The target is a DUF4760 domain-containing protein from an unclassified Micromonospora, and the sequence shown may represent one domain of it. The binding site is mostly helical, combining nonpolar residues such as V21, L25, L73, M81 and F84 with polar and charged ones such as E24, D29, N76, Q80 and R118.

Target sequence: MTVVFAVRQLRSAQTANQTLVAIELLTRDRSSDEFIRAEDFVLNELAARHPPPGISVSALPVEARHHVVRLSLYYNGLGQMLAFEAVDPRLLMGTVSYRSRQAWRILEPYILAERAQRGETYLSHFEHLVHTATHNPWATAVRKFDLKHFASYPADLGMNDSVTKAKSREHEIA

Starting minibinder, 74 residues: MMSPQQLFKVMYRLIQAVNEMSYYGEISEEEYERKDKLLEQAFPKLRNGDLEEVERIIKEEFPDMLEKIEEEDE

Predicted structure:
């Protein structure tokens, strides 16, 4: 065995170890009860309970604020790992691209309002993560990841197609 | 001497701790930026196998956080 082969084996082992650690940490943090409750609150309740615009993160009631902070700091940390090149970006995009973009879309008005107090760089790494996910076509494209999918799906689950056409005709006549 | 795997785990947890301390006002914005930059500089060193320098940064610049993180892992 040559020195070149031994060096390649060491680099390959280091990369594999970092990937395994990253998978473990991402999985553990996302599976915690606190994270699950925070994500559920932000995605399903925040905007209804505390409608934007005009409410900053600091202005939220303590319970809502804790959920927002937990989720936003989690994604900000992942944005830092992306910016620091700590992990393969495909690992991050394959894991959190969809959820991070959902979270940002809901949180954006609160974050932008908070920047008036904390400065324009508040949660900038979270924004970086989401911007990367949005402008990286291989992160979301089924073709780019060669993902298997069914050739067809069941017919519409009870949606009334005539309601849709009536709205379209109303729009055209008006 | 910490392994590369242990150093990676510690650095990941340090990112979380620094973000949390900054939000709750436990460190100044200047101190946050300084610690954030140290972590940014440390990841390439870990990737390049400079384990002694990474461990030095963690122990010298984040000693209290390192101890707390080790307690949580047990």
């Amino acid at each position: 065995m040559t020195v070149v082969f031994a060096v390649r084996q060491l680099r390959s082992a280091q990369t594999a170890n970092q990937t395994l650690v990253a998978i473990e940490l991402l999985t553990r943090d996302r599976s915690s009860d606190e994270f699950i409750r925070a994500e559920d609150f932000v995605l399903n309740e925040l905007a209804a309970r505390h409608p934007p615009p005009g409410i900053s993160v600091s202005a939220l009631p303590v319970e809502a604020r804790h959920h927002v902070v937990r989720l936003s700091l989690y994604y900000n940390g992942l944005g830092q790992m992306l910016a620091f090149e700590a992990v393969d970006p495909r690992l991050l995009m394959g894991t959190v691209s969809y959820r991070s973009r959902q979270a940002w879309r809901i949180l954006e008005p609160y974050i932008l309002a908070e920047r008036a107090q904390r400065g324009e760089t508040y949660l900038s790494h979270f924004e970086h993560l989401v911007h990367t996910a949005t402008h990286n076509p291989w992160a979301t494209a089924v073709r780019k990841f060669d993902l298997k999918h069914f050739a067809s799906y069941p017919a519409d689950l009870g949606m009334n197609d005539s309601v849709t056409k009536a709205k379209s005709r109303e729009h055209e006549i008006a | 001497m910490m392994s590369p795997q242990q150093l990676f785990k510690v650095m990941y947890r340090l990112i979380q701790a620094v973000n949390e301390m900054s939000y709750y006002g436990e460190i100044s914005e200047e101190e946050y930026e300084r610690k954030d930059k140290l972590l940014e500089q440390a990841f390439p060193k870990l990737r390049n196998g400079d384990l002694e320098e990474v461990e030095r940064i963690i122990k010298e610049e984040f000693p209290d956080m390192l101890e707390k993180i080790e307690e949580e892992d047990e």

The binder meets this site with its first and second helices. Each round alters the parent sequence, meaning the best design so far, and is compared with it. All structures and binding outcomes are computational predictions, and none has been measured.

## Round 1: K9R/E40A

With K9R in the binder's first helix and E40A in its second, the modelled interface improves. R9 retains the lysine's salt bridge to target E24 and its contact with V21, but no longer reaches L25. A40 lies against target F84, as the glutamate did, and binder L39 now joins it. Removing a charge beside this aromatic ring may help, although neither substitution is tested alone. Both are carried forward in the new parent sequence.

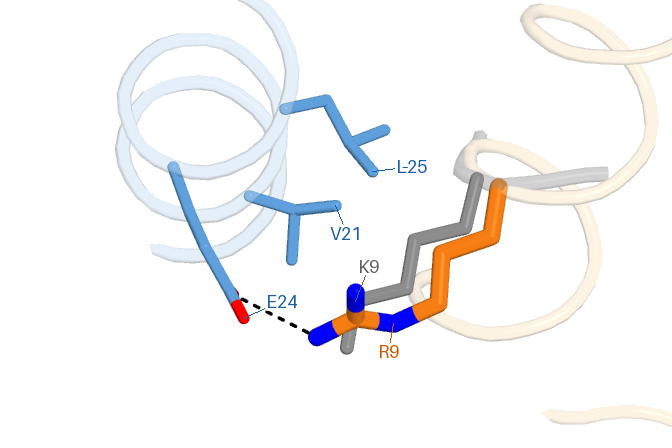
K9R is shown with the old side chain in gray, the new one in orange, and target V21, E24 and L25 in blue. In every panel, a dashed line is a polar contact in that particular model; a bond that most other predictions lack is treated as absent in the text.

## Round 2: F8E

F8E, in the first helix, is predicted to diminish binding sharply. The phenylalanine sits among target Q18, V21, A22, M81 and V87, a largely nonpolar group. Glutamate hydrogen-bonds to target N17 and the Q18 backbone but gives up the nonpolar contacts, and binder Y12 loses its hydrogen bond to target D29. The new polar bonds apparently cannot replace a ring that covers hydrophobic surface, and F8 is retained.

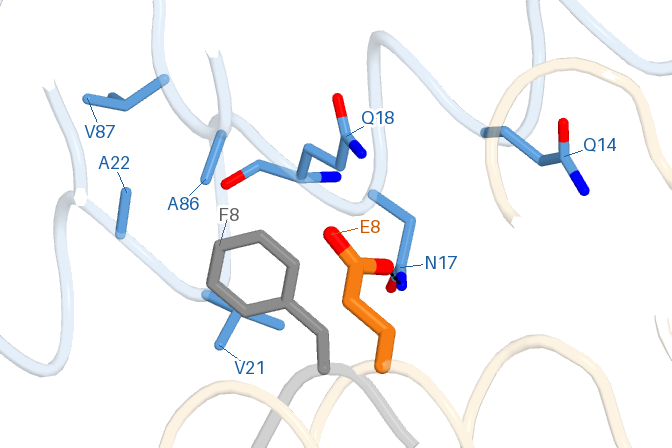
F8E is shown with nearby target residues, including N17, Q18, V21, A22 and V87.

## Round 3: F43E

Predicted affinity falls steeply with F43E, in the second helix. F43 rests against target F84 and A86, which offer a carboxylate no charged partner. The variant cannot be placed reliably on the target, so its contacts are unknown, but loss of the aromatic packing is a plausible cause. The parent sequence stands.

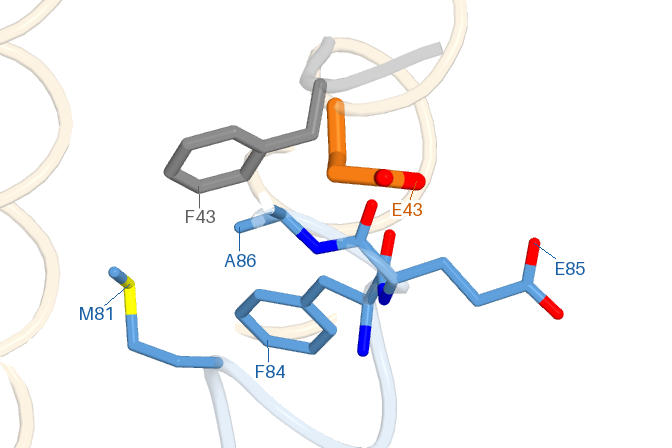
F43E is shown with the variant laid onto the earlier design's pose, beside target M81, F84, E85 and A86.

## Round 4: F8Q/L39K

When F8Q in the first helix is combined with L39K in the second, the modelled interface deteriorates greatly. Q8 touches target N17, Q18 and V21 but misses A22, M81 and V87. K39 keeps the leucine's contact with target F84 while bringing a charge close to the ring. The effects cannot be separated, though the result agrees with round 2 in suggesting that position 8 needs a hydrophobic side chain. Neither substitution is kept.

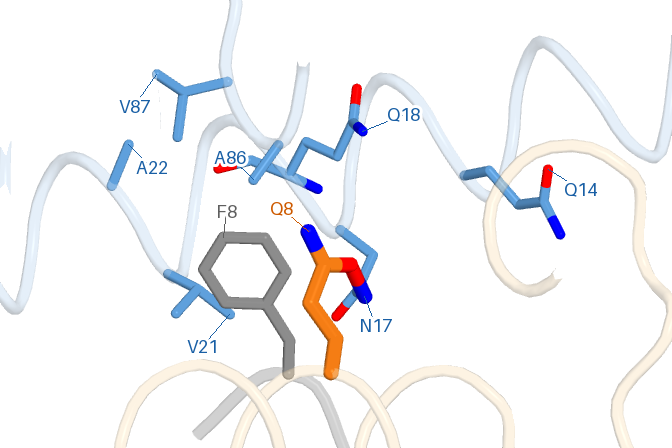
F8Q is shown with surrounding target residues, including N17, Q18, V21, A22 and V87.

## Round 5: F43L

F43L is predicted to diminish binding severely. As with glutamate at this position, no dependable bound arrangement emerges. Leucine is nonpolar, so hydrophobicity alone seems insufficient. The size and flat face of phenylalanine may be needed against target F84 and A86, or to support the binder's own fold. F43 stays.

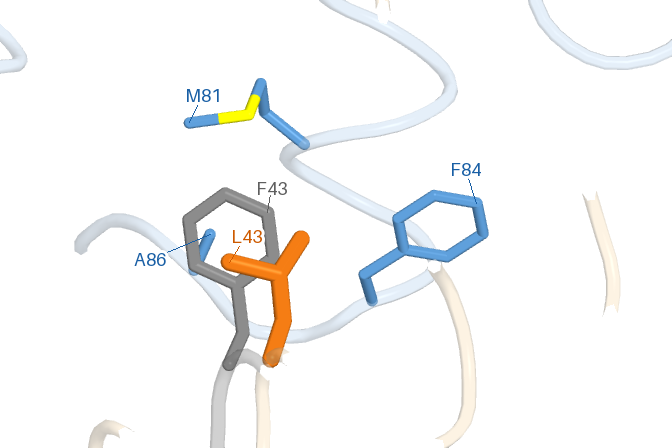
F43L is shown near target M81, F84 and A86.

## Round 6: Y23R

With Y23R, in the first helix, predicted affinity falls markedly. The tyrosine contacts target V57, V69, L73 and R118, and also forms a backbone hydrogen bond with R118. Arginine keeps only the V69 and L73 contacts. A positive side chain is probably unwelcome so near target R65 and R118, and the substitution is discarded.

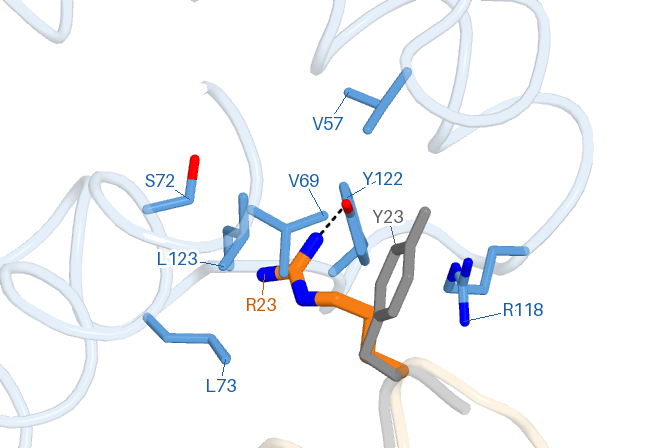
Y23R is shown among target residues including V57, V69, L73, R118 and Y122.

## Round 7: D36I

D36I, in the second helix, leaves predicted affinity essentially unchanged. The aspartate hydrogen-bonds to target Q80 and touches F84, whereas isoleucine keeps only the latter contact. Elsewhere, binder L39 leaves target F84 and binder Y23 reaches target Y122. The hydrogen bond appears dispensable, or its loss is offset by nonpolar packing. The parent sequence keeps D36.

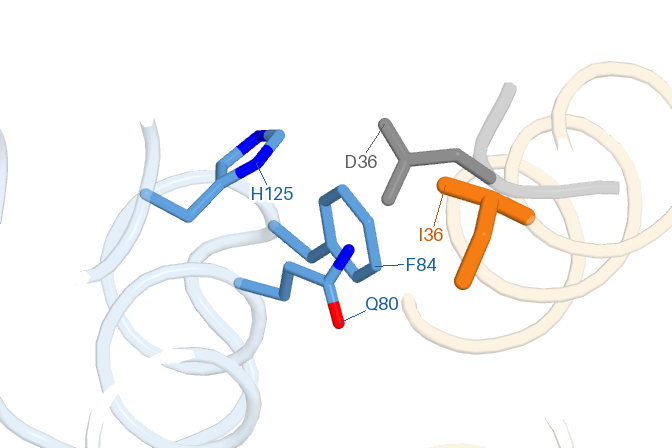
D36I is shown with target Q80, F84 and H125.

## Round 8: Q5Y

The modelled interface deteriorates with Q5Y, near the start of the first helix. Glutamine touches target N17 and V21, and tyrosine only V21. Farther away, binder L46 loses contact with target Q18, and binder R47 loses its salt bridge to target E85. The bulky ring may shift how the binder sits, although the local contacts do not establish this. Q5 is retained.

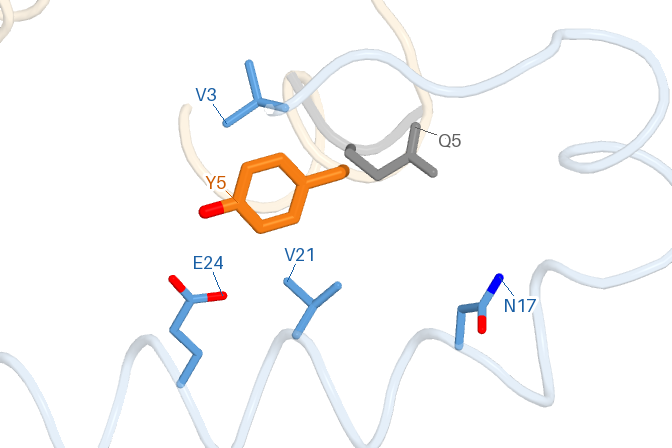
Q5Y is shown with target V3, N17, V21 and E24.

## Round 9: E20I

E20I, in the first helix, makes no appreciable difference to predicted binding. Both glutamate and isoleucine only graze target L73, so the added hydrophobicity probably finds too little surface to cover. The substitution is not adopted.

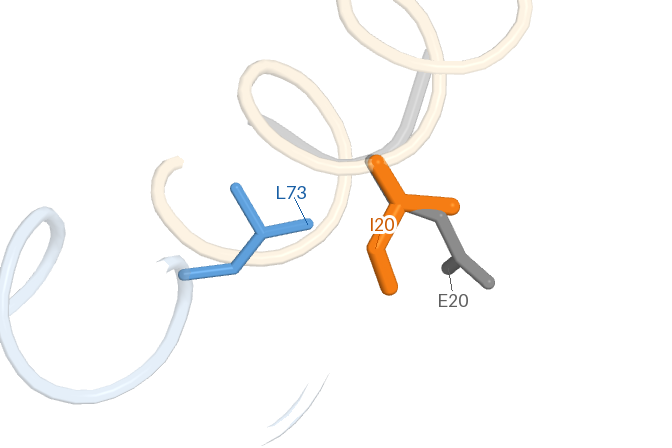
E20I is shown beside target L73.

## Round 10: Q5N

Predicted affinity holds steady with Q5N. The shorter amide keeps the contact with target V21 and loses that with N17. Tyrosine also lost N17, so its penalty more likely reflects bulk or the accompanying distant changes than this missing contact. The parent sequence is unchanged.

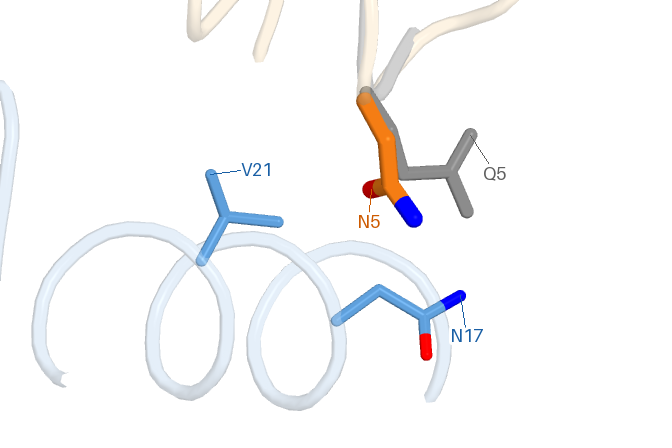
Q5N is shown with target N17 and V21.

## Round 11: M11L/D36V

Pairing M11L in the first helix with D36V in the second leaves the modelled interface about as favorable as before. Neither methionine nor leucine at position 11 makes a persistent target contact. V36, like isoleucine in round 7, lies against target F84 without the hydrogen bond to Q80, again suggesting that a branched nonpolar residue is tolerated here. Neither substitution is carried forward.

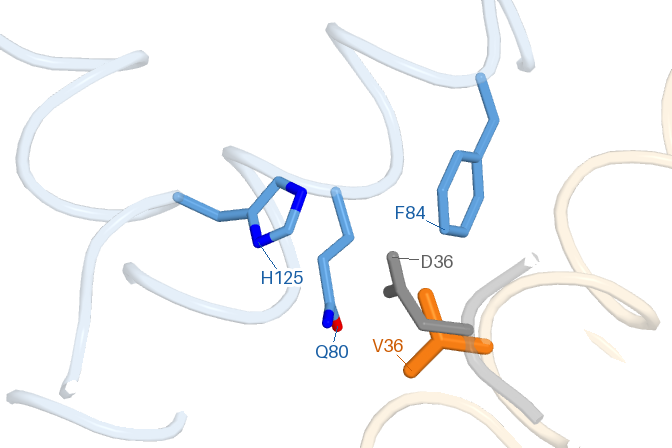
D36V is shown with target Q80, F84 and H125.

## Round 12: Y23E

Y23E is predicted to boost binding. Glutamate gives up the tyrosine's contact with target V57 but keeps V69, L73 and the backbone hydrogen bond with R118. It adds salt bridges to target R65 and R118 and a hydrogen bond to Y122, while neighboring binder S22 gains a backbone hydrogen bond with R118. Together with round 6, this points to charge complementarity, with the target's arginines favoring an acidic partner over a basic one. Y23E enters the parent sequence.

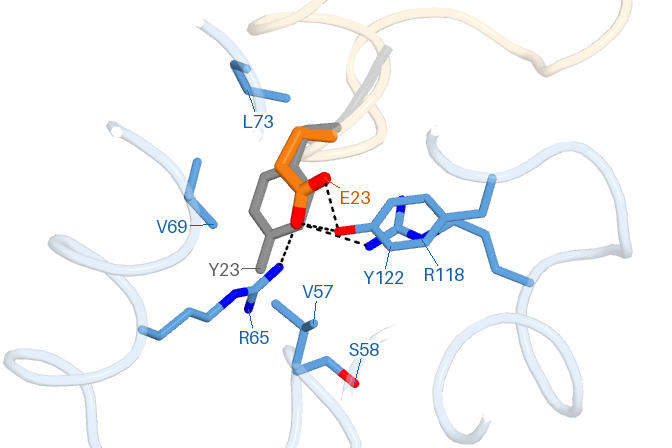
Y23E is shown among target residues including R65, V69, L73, R118 and Y122.

## Round 13: Y12M

Predicted affinity falls with Y12M, in the first helix. Tyrosine lies against target L25 and M81 and hydrogen-bonds to D29. Methionine preserves the nonpolar contacts but has no hydroxyl for D29, and binder F8 also loses touch with target L25 and M81. New contacts from binder D36 and R47 do not compensate. Tyrosine seems to suit this boundary between nonpolar and acidic surface, and it is kept.

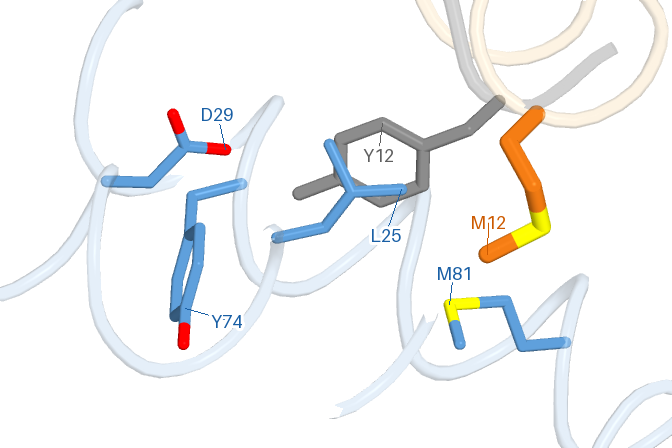
Y12M is shown with target L25, D29, Y74 and M81.

## Round 14: N19W

With N19W, in the first helix, the modelled interface deteriorates substantially. Asparagine touches target L73 and hydrogen-bonds to N76 and Q80. Tryptophan contacts target V69, S72, L73 and L123 but forms neither bond. Hydrogen bonds from binder E29 to target T121 and from binder Y32 to target Q80 also disappear. The large ring probably disrupts a closely fitted polar network, and N19 is retained.

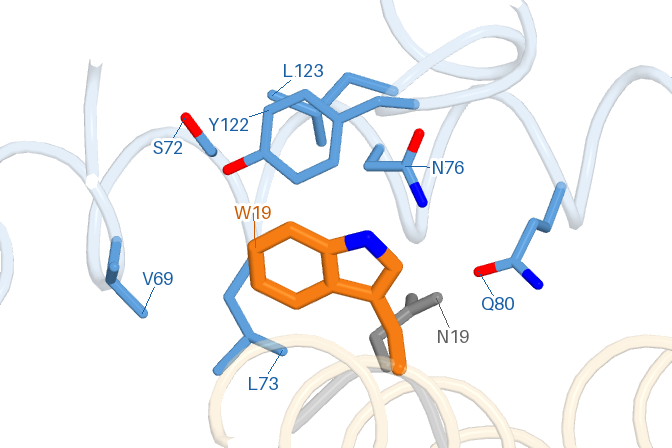
N19W is shown among target residues including V69, S72, L73, N76, Q80 and L123.

## Round 15: S22Y

S22Y, in the first helix, has little effect on predicted affinity. The backbone hydrogen bond with target R118 persists, and the ring adds contact with that residue. Binder R13 also comes near the like-charged target R28, which may offset any gain. S22 stays.

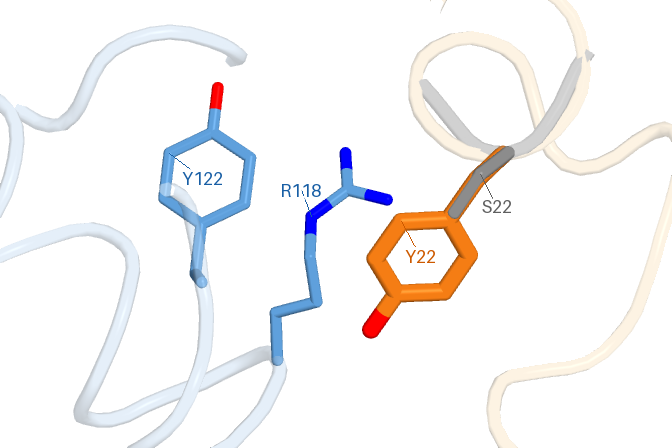
S22Y is shown with target R118 and Y122.

## Final design and target preferences

The best design is the round 12 variant, K9R/Y23E/E40A. Its interface is modelled with confidence, and it is predicted to bind better than the starting design.

Final sequence: MMSPQQLFRVMYRLIQAVNEMSEYGEISEEEYERKDKLLAQAFPKLRNGDLEEVERIIKEEFPDMLEKIEEEDE

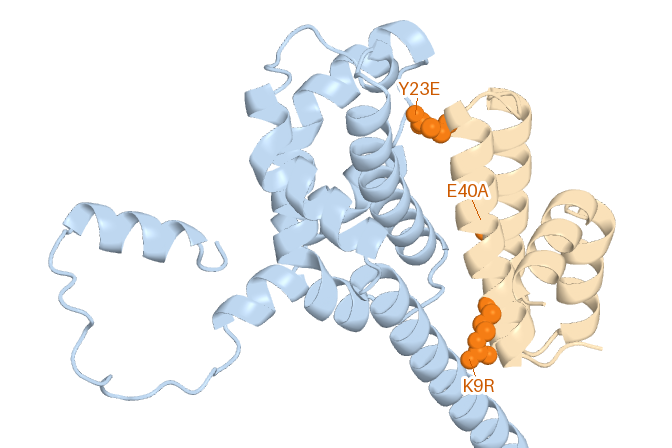
The whole final complex is shown with the target in pale blue, the binder in pale orange, and side chains that differ from the start as orange spheres.

The predictions favor phenylalanine at binder position 8, against target V21, A22, M81 and V87, and at position 43, against target F84 and A86. They also favor tyrosine at 12 for target D29, a compact amide at 19 for target N76 and Q80, and glutamate at 23 for target R65 and R118. R9, paired with target E24, and A40, beside target F84, are supported only as a combination. Binder positions 11, 20, 22 and 36 tolerate the substitutions tried without a predicted gain. The models argue against polar residues at 8, glutamate or even leucine at 43, methionine at 12, bulky rings at 5 or 19, and positive charge at 23.